A tyrosine on a loop is the landmark of this site on a bacterial DsrE family protein. Nearby, helices and strands present two glutamates, a lysine and a glutamine to the binder, an antibody Fv.

Target: MNKLVILWTDRDKVSAENMIFMYGLNSKLKGWWDEVTLIIWGASTELTANDETIQKSVKKMIDNGVHIKACKACAENLNAVEKLESIGVEVFYIGQTLTEYLKDKDVTVLTF

Starting binder: VH: DVQLQESGPSLVKPSQTLSLTCSVTGDTSTSVYWSWIRKFPGNRLEYMGYVFITGNTYYNPSLKSRISITRDTSKNQYYLDLNSVTTEDTATYYCANNHLKYWGQGTLVTVSA VL: DIVLTQSPATLSVTPGNSVSLSCRASQSVRNALHWYQQKSHESPRLLIKAANQLLSGIPSRFSGSGSGTDFTLSINSVETEDFGMYFCQQDWDLPPTFGGGTKLEIK

Predicted structure:
């Protein structure tokens, strides 16, 4: 089972929309990966919480089967837990989960 | 303002599958995942797992080969299946919304021959 | 799994007096420690999230403190409605885990 995890930390909206979201969504839709997960951690948390265009793109990815998760510690610091959950993002303390992905030979992790 | 109610059989025989339903009513606009927790005799609580509204799941490793949590979002119902039960699975079973903020009343399930 | 140890197991108090309940984690959970109250035949009720954040609708006589491994739930001037079981819970590591509980009972 081939799984892609995209660790998205940067706040650059152009890179998010034109690479991260584009590849994440299309690679899932084309069946290139069995699972695609996007992890929102760091500055990307603030971008997602505050930008409606990004929120619409994230929701579109969720609606098309991309799993989207966010670091709860970051979201708490920004008072954004409820906002992220309202668009369908799974929010929890994700360090253990990321570590498991990084050690799993069936998971490919890309970092932005 | 979210209400949760567990339902299902109160008695299950060993080796069978325990199947429970969590029915959710009220304002669910901020609820995005649903957890199952059980309380054993003697007040020990164990987190069993969750299902996210998109279908993604987490299962406690102690249960991962026996547990399945699913959902029907059109009915606001969330389901627990626990396979191959033994008397050690006798407990009160609860469902809860995200971050375990609101809990159901719980349903006692007894596993005995 | 992170083990949460609650003490004392039972705490007897006369209404009007103040009490403190302890929760100790086997390793750091930072501030991801939450407190619940459960009365007989009722569902658990979340009182405090993230160590010290009192939930809306919970009386101000409840407070929480601590970080890392040592946490305290305090009840100033206990009222008769406060008697019951109290659990701590962590969600820093998966699986989330619960303490064994402290029973608060009338002296």
């Amino acid at each position: 089972m081939n799984k892609l995890v995209i660790l998205w930390t940067d706040r650059d909206k152009v890179s998010a929309e034109n690479m991260i979201f584009m590849y994440g969504l299309n690679s899932k839709l084309k069946g290139w990966w069995d699972e695609v997960t996007l992890i929102i951690w760091g500055a990307s948390t603030e971008l997602t919480a505050n930008d409606e265009t990004i929120q619409k793109s994230v929701k579109k990815m969720i609606d098309n089967g991309v799993h989207i998760k966010a670091c709860k510690a970051c979201a708490e610091n920004l008072n954004a837990v409820e906002k992220l959950e309202s668009i369908g993002v799974e929010v929890f303390y994700i360090g253990q989960t990321l570590t498991e992905y990084l050690k799993d030979k069936d998971v490919t992790v890309l970092t932005f | 303002d979210v209400q949760l109610q567990e339902s299902g059989p109160s008695l299950v025989k060993p080796s069978q599958t325990l199947s429970l339903t969590c029915s959710v009513t009220g304002d669910t606009s901020t609820s995005v995942y649903w957890s199952w927790i059980r309380k054993f005799p003697g007040n020990r609580l164990e987190y069993m797992g969750y299902v996210f509204i998109t279908g993604n799941t987490y299962y406690n490793p102690s249960l991962k080969s026996r547990i399945s949590i699913t959902r029907d979002t059109s009915k606001n119902q969330y389901y627990l299946d626990l396979n191959s039960v033994t008397t050690e699975d006798t407990a009160t079973y609860y469902c809860a919304n995200n971050h375990l903020k609101y809990w159901g009343q719980g349903t006692l399930v007894t596993v005995s021959a | 799994d992170i083990v949460l140890t609650q003490s004392p197991a039972t705490l007897s108090v006369t209404p009007g007096n103040s009490v403190s309940l302890s929760c100790r984690a086997s390793q750091s959970v930072r501030n991801a420690l939450h407190w619940y109250q459960q009365k007989s035949h009722e569902s658990p009720r979340l009182l405090i999230k993230a160590a010290n954040q009192l939930l809306s609708g919970i009386p101000s006589r409840f407070s929480g403190s601590g970080s890392g491994t040592d946490f305290t739930l305090s009840i100033n001037s206990v009222e008769t409605e406060d008697f019951g079981m109290y659990f701590c819970q962590q969600d820093w590591d998966l699986p989330p885990t619960f303490g064994g509980g402290t029973k608060l009972e009338i002296k």

All structures and outcomes here are computed predictions, and none has been confirmed by experiment. Binder residues carry HC or LC for heavy or light chain and are numbered sequentially, not by an antibody scheme. Unprefixed residues belong to the target.

Initially, LC Ala32, LC Asp91 and LC Trp92 gather around that tyrosine, Tyr93, while the heavy chain covers the stretch from Glu85 to Glu90. Each step mutates the current lead, and mutations are kept only if they improve on it.

The HC Thr54Ser plus HC Asn56Ser form is predicted to grip the target far less tightly. In CDR-H2, the threonine only grazes Ile62, but the asparagine rests against His67 and hydrogen-bonds to Glu90. Serine may be too short to replace it, though the variant has no reliable pose to check.

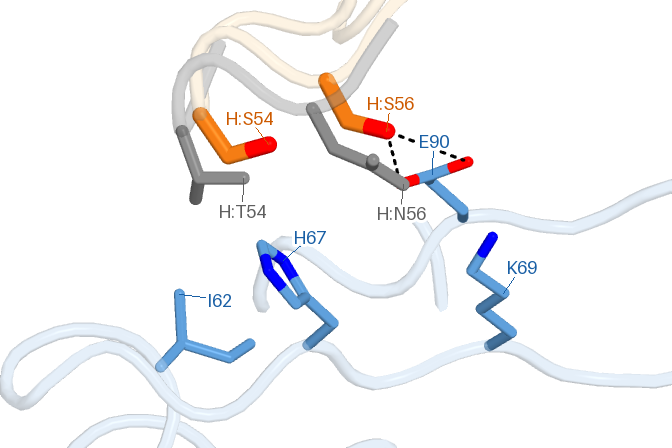
HC Thr54Ser and HC Asn56Ser near Ile62, His67 and Glu90, with old side chains gray, new ones orange and target residues blue. Here and below, any dashes link polar atoms that lie close in one sampled model; some don't hold up in repeat predictions, and the text doesn't count them.

Predicted affinity for HC Tyr50Phe with HC Asn56Ser is severely compromised. Both original CDR-H2 residues hydrogen-bond to Glu90, and the variant cannot be placed confidently. Removing the hydroxyl and the amide plausibly leaves that carboxylate short of partners.

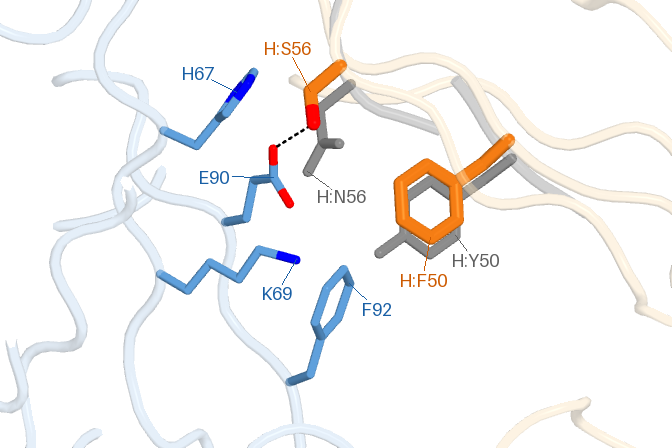
HC Tyr50Phe and HC Asn56Ser beside His67, Glu90 and Phe92.

As for HC Val32Lys with LC Asp93Asn, the binder ends up binding better in the model. The CDR-H1 lysine lies against Glu85 as valine did, but brings a complementary charge. The CDR-L3 asparagine settles against Gln96, which aspartate hardly reached. HC Tyr33 gains contacts with Glu85 and the Val91 backbone, while some others disappear, including the hydrogen bond from HC Asn98 to Glu85. Either mutation could be responsible, and both enter the current lead.

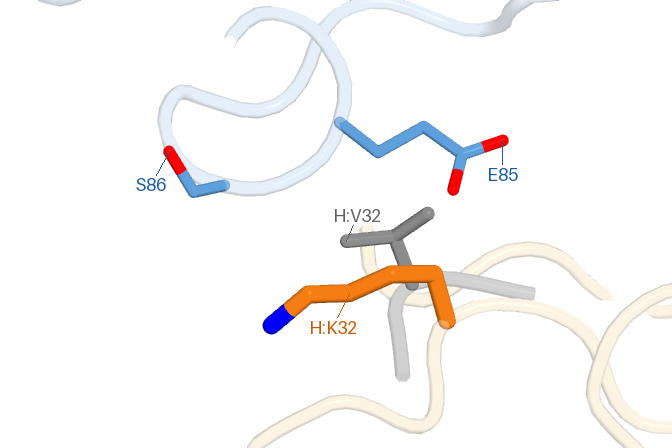
HC Val32Lys beside Glu85 and Ser86.

Here is the prediction for HC Tyr33Arg with HC Phe52Tyr: binding is sharply down. The CDR-H1 tyrosine engages Glu85 and Val91, and the CDR-H2 phenylalanine lies across Gly88, Val89 and Glu90. No dependable pose emerges after their replacement, suggesting that positive charge near glutamates cannot by itself substitute for fit.

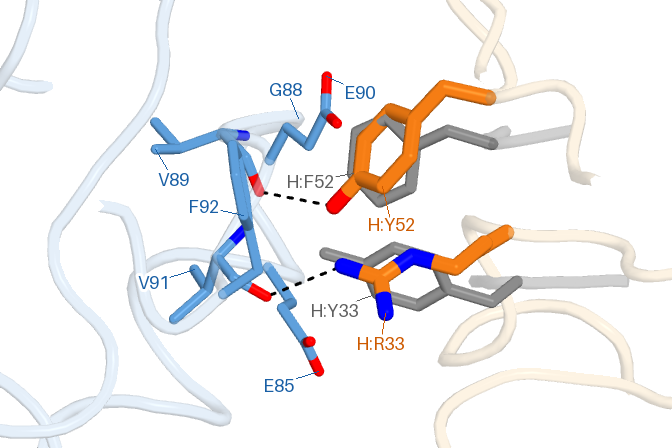
HC Tyr33Arg and HC Phe52Tyr with Glu85 and the stretch from Gly88 to Phe92.

The HC Phe52Leu plus LC Asp91Asn form is expected to hold the target far less tightly. It gives up the ring over Gly88 to Glu90 and neutralizes the CDR-L3 acid that forms a salt bridge with Lys72. Either loss could matter, and the new pose is too uncertain to interpret.

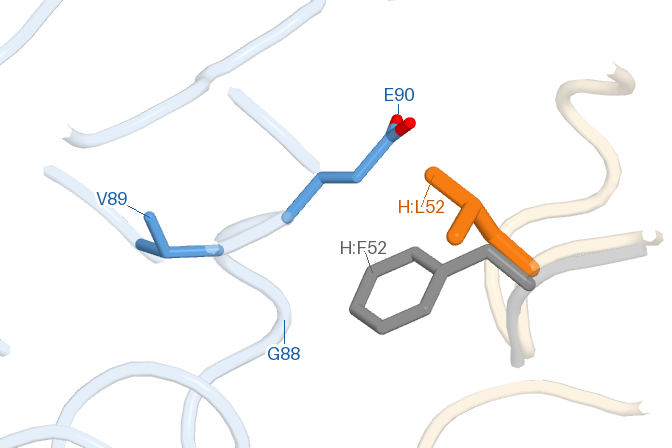
HC Phe52Leu, laid onto the earlier design's pose, with Gly88, Val89 and Glu90.

Modelled affinity for LC Asp91Glu is improved. Glutamate preserves both the Lys72 salt bridge and the contact with Tyr93. Its extra methylene may let the charges meet more comfortably, although the unchanged contacts do not establish this. The mutation joins the current lead.

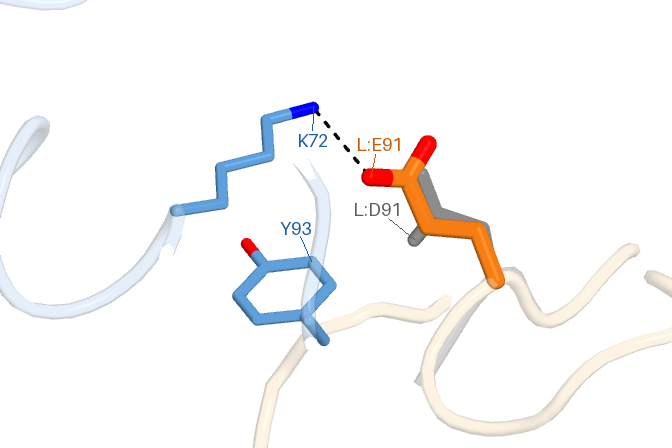
LC Asp91Glu with Lys72 and Tyr93.

With HC Phe52Trp and LC Glu91Leu, the binder is predicted to end up binding far worse. Leucine cannot form the salt bridge to Lys72, and tryptophan may be too bulky for the phenylalanine's place over Gly88 to Glu90. Without a trustworthy pose, both explanations remain inferences.

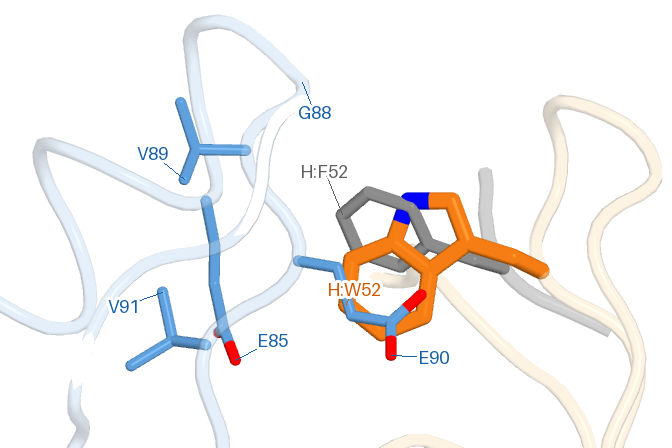
HC Phe52Trp near Gly88, Val89 and Glu90.

The computed call for HC Phe52Pro with LC Asn93Thr is that binding is down. Proline still meets Glu90 but leaves Gly88 and Val89, and HC Asn56 loses its hydrogen bonds to His67 and Glu90. Threonine merely brushes Gln96, so both loops appear to fit less closely, despite new heavy-chain contacts with Ser86 and Phe92.

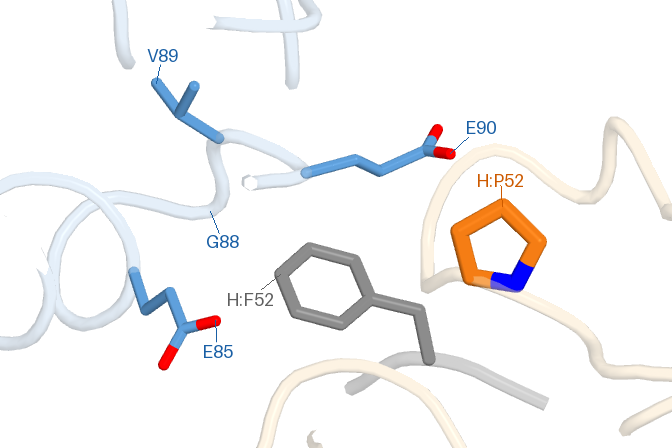
HC Phe52Pro with Gly88, Val89 and Glu90.

The HC Phe52Tyr plus LC Leu94Tyr form grips far less tightly in the model. The heavy-chain tyrosine hydrogen-bonds to the Val91 backbone but abandons Gly88 and Val89, while HC Tyr33 loses its hold on Val91 and Glu85. The added hydroxyl may thus displace a neighbor. In CDR-L3, the other new tyrosine keeps the backbone hydrogen bond to Gln96 but loses leucine's contact with Phe92.

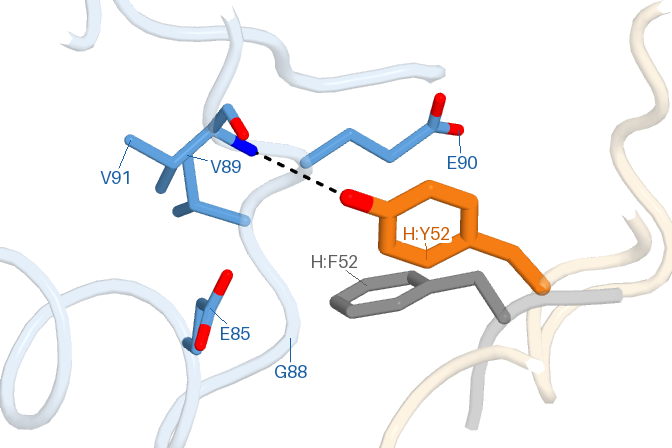
HC Phe52Tyr near Glu85, Glu90 and Val91.

Expected affinity for HC Ile53Leu with LC Ala32Ser is compromised. The CDR-H2 residue stays at the fringe near Glu85, and the CDR-L1 serine touches Tyr93 as alanine did. A hydroxyl may suit that ring less than a plain methyl does, but the contacts give no clear explanation.

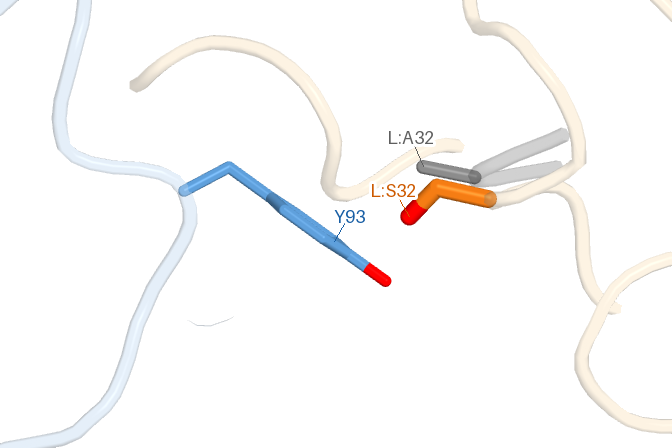
LC Ala32Ser beside Tyr93.

As for HC Tyr33Asn with LC Leu94Gln, predicted binding ends up about as good as before. Asparagine makes no lasting contact in place of tyrosine's bonds to Glu85 and Val91, and glutamine keeps the backbone bond to Gln96 but leaves Phe92. A new hydrogen bond from HC His99 to Lys72 may offset these losses. The current lead stays.

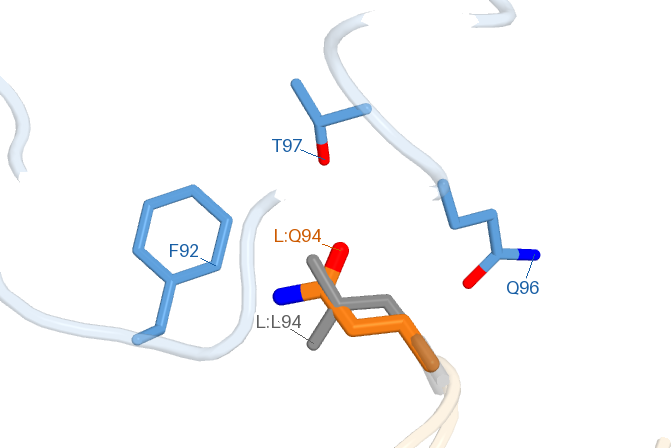
LC Leu94Gln with Phe92, Gln96 and Thr97.

Here is the prediction for LC Ala32Pro with LC Trp92Tyr: binding is down. Both positions still touch Tyr93, so the contacts do not account for the decline. Proline might strain CDR-L1, or the smaller CDR-L3 ring might fit less well.

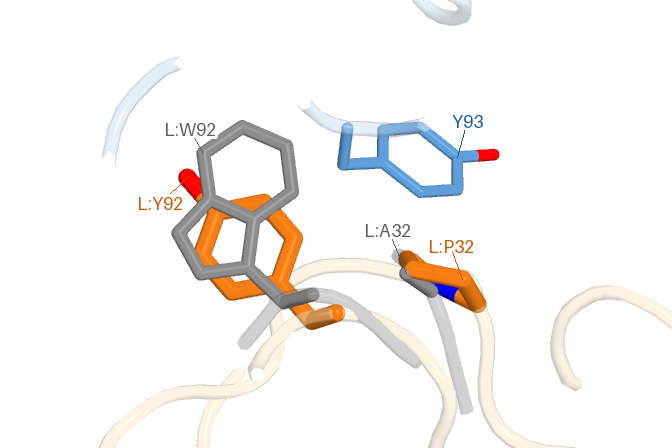
LC Ala32Pro and LC Trp92Tyr around Tyr93.

The LC Trp92Met plus LC Leu94Arg form is predicted to grip more tightly. Methionine takes over the contact with Tyr93, while arginine maintains both the Phe92 contact and the backbone bond to Gln96. The partners are unchanged, but these flexible side chains may mold better to the two rings. Both pass into the current lead, their separate contributions unknown.

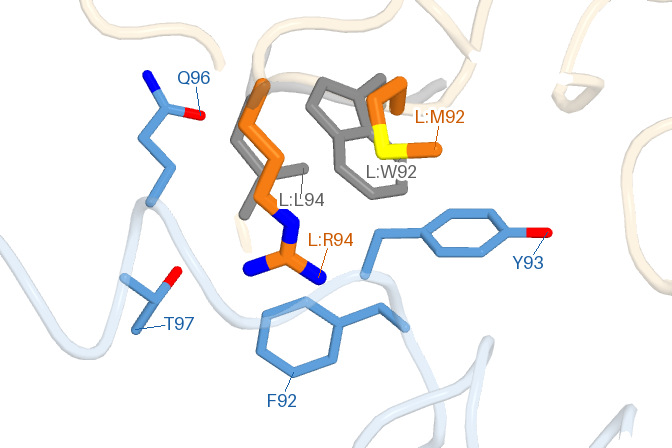
LC Trp92Met and LC Leu94Arg with Phe92, Tyr93 and Gln96.

Computed affinity for HC Tyr33His is compromised. Histidine only skims Glu85 and Glu90, without tyrosine's hydrogen bonds to Glu85 and the Val91 backbone. Shorter reach is a plausible cause, with a caveat: asparagine also lost those bonds, at no net cost, although alongside a second mutation and a new bond elsewhere.

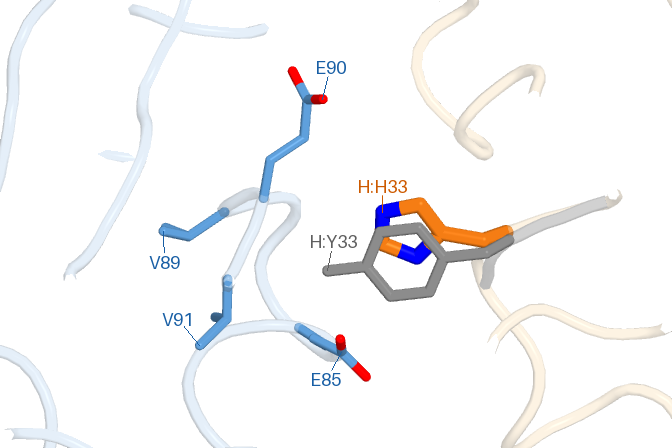
HC Tyr33His near Glu85, Glu90 and Val91.

With HC Tyr50His and HC Phe52Tyr, the modelled binder ends up binding far worse. Histidine drops the hydrogen bond to Glu90, and the new tyrosine touches Glu90 without covering Gly88 or Val89. HC Tyr33 again loses Glu85 and Val91, supporting the idea that a tyrosine at HC 52 disturbs it.

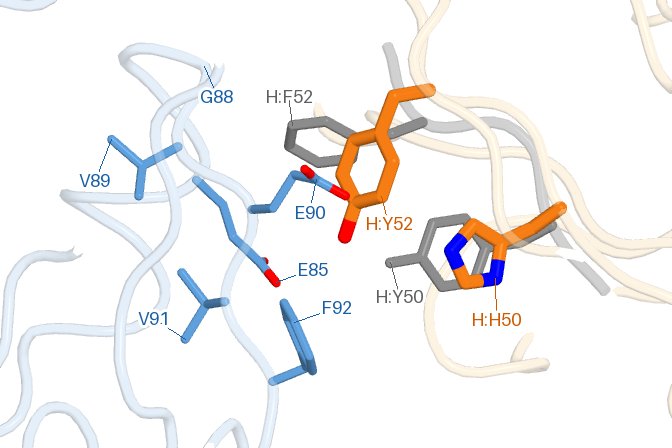
HC Tyr50His and HC Phe52Tyr with Glu85 and the stretch from Gly88 to Phe92.

The call for HC Lys32Val with LC Asn93Gln is that predicted binding is down. Valine still touches Glu85 but offers no charge, and HC Tyr33 loses its hydrogen bond there. The longer glutamine scarcely meets Gln96. These positions again change together, so their effects cannot be separated.

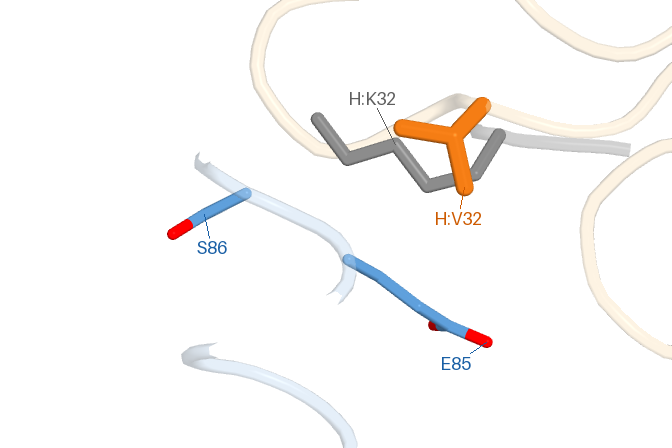
HC Lys32Val beside Glu85 and Ser86.

The best design combines HC Val32Lys with LC Asp91Glu, LC Trp92Met, LC Asp93Asn and LC Leu94Arg. It is predicted to bind far better than the starting antibody, with a confidently modelled interface.

Final binder: VH: DVQLQESGPSLVKPSQTLSLTCSVTGDTSTSKYWSWIRKFPGNRLEYMGYVFITGNTYYNPSLKSRISITRDTSKNQYYLDLNSVTTEDTATYYCANNHLKYWGQGTLVTVSA VL: DIVLTQSPATLSVTPGNSVSLSCRASQSVRNALHWYQQKSHESPRLLIKAANQLLSGIPSRFSGSGSGTDFTLSINSVETEDFGMYFCQQEMNRPPTFGGGTKLEIK

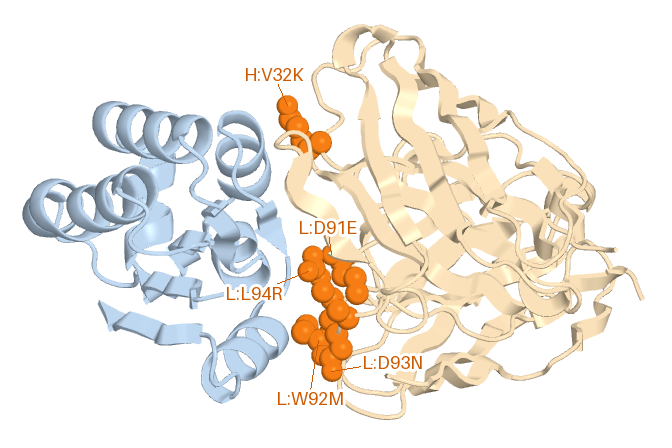
The whole final complex, with the target pale blue, the binder pale orange and side chains that differ from the start as orange spheres.

On the heavy chain, the predictions favor phenylalanine at HC 52 across Gly88 to Glu90, with hydrogen-bond donors for Glu90 at HC Tyr50 and HC Asn56. Near Glu85 they favor HC Lys32, together with HC Tyr33, which also reaches the Val91 backbone. On the light chain, they favor an acid at LC 91 for Lys72, preferably glutamate, and small LC Ala32 and flexible LC Met92 against Tyr93. LC Asn93 and LC Arg94 complete the fit at Gln96 and Phe92.

The changes to avoid are replacing HC Phe52, even with another aromatic, removing Glu90's donors, neutralizing LC 91 and putting histidine at HC 33. Only the preferences for glutamate over aspartate at LC 91 and tyrosine over histidine at HC 33 rest on single mutations. The rest are inferred from pairs.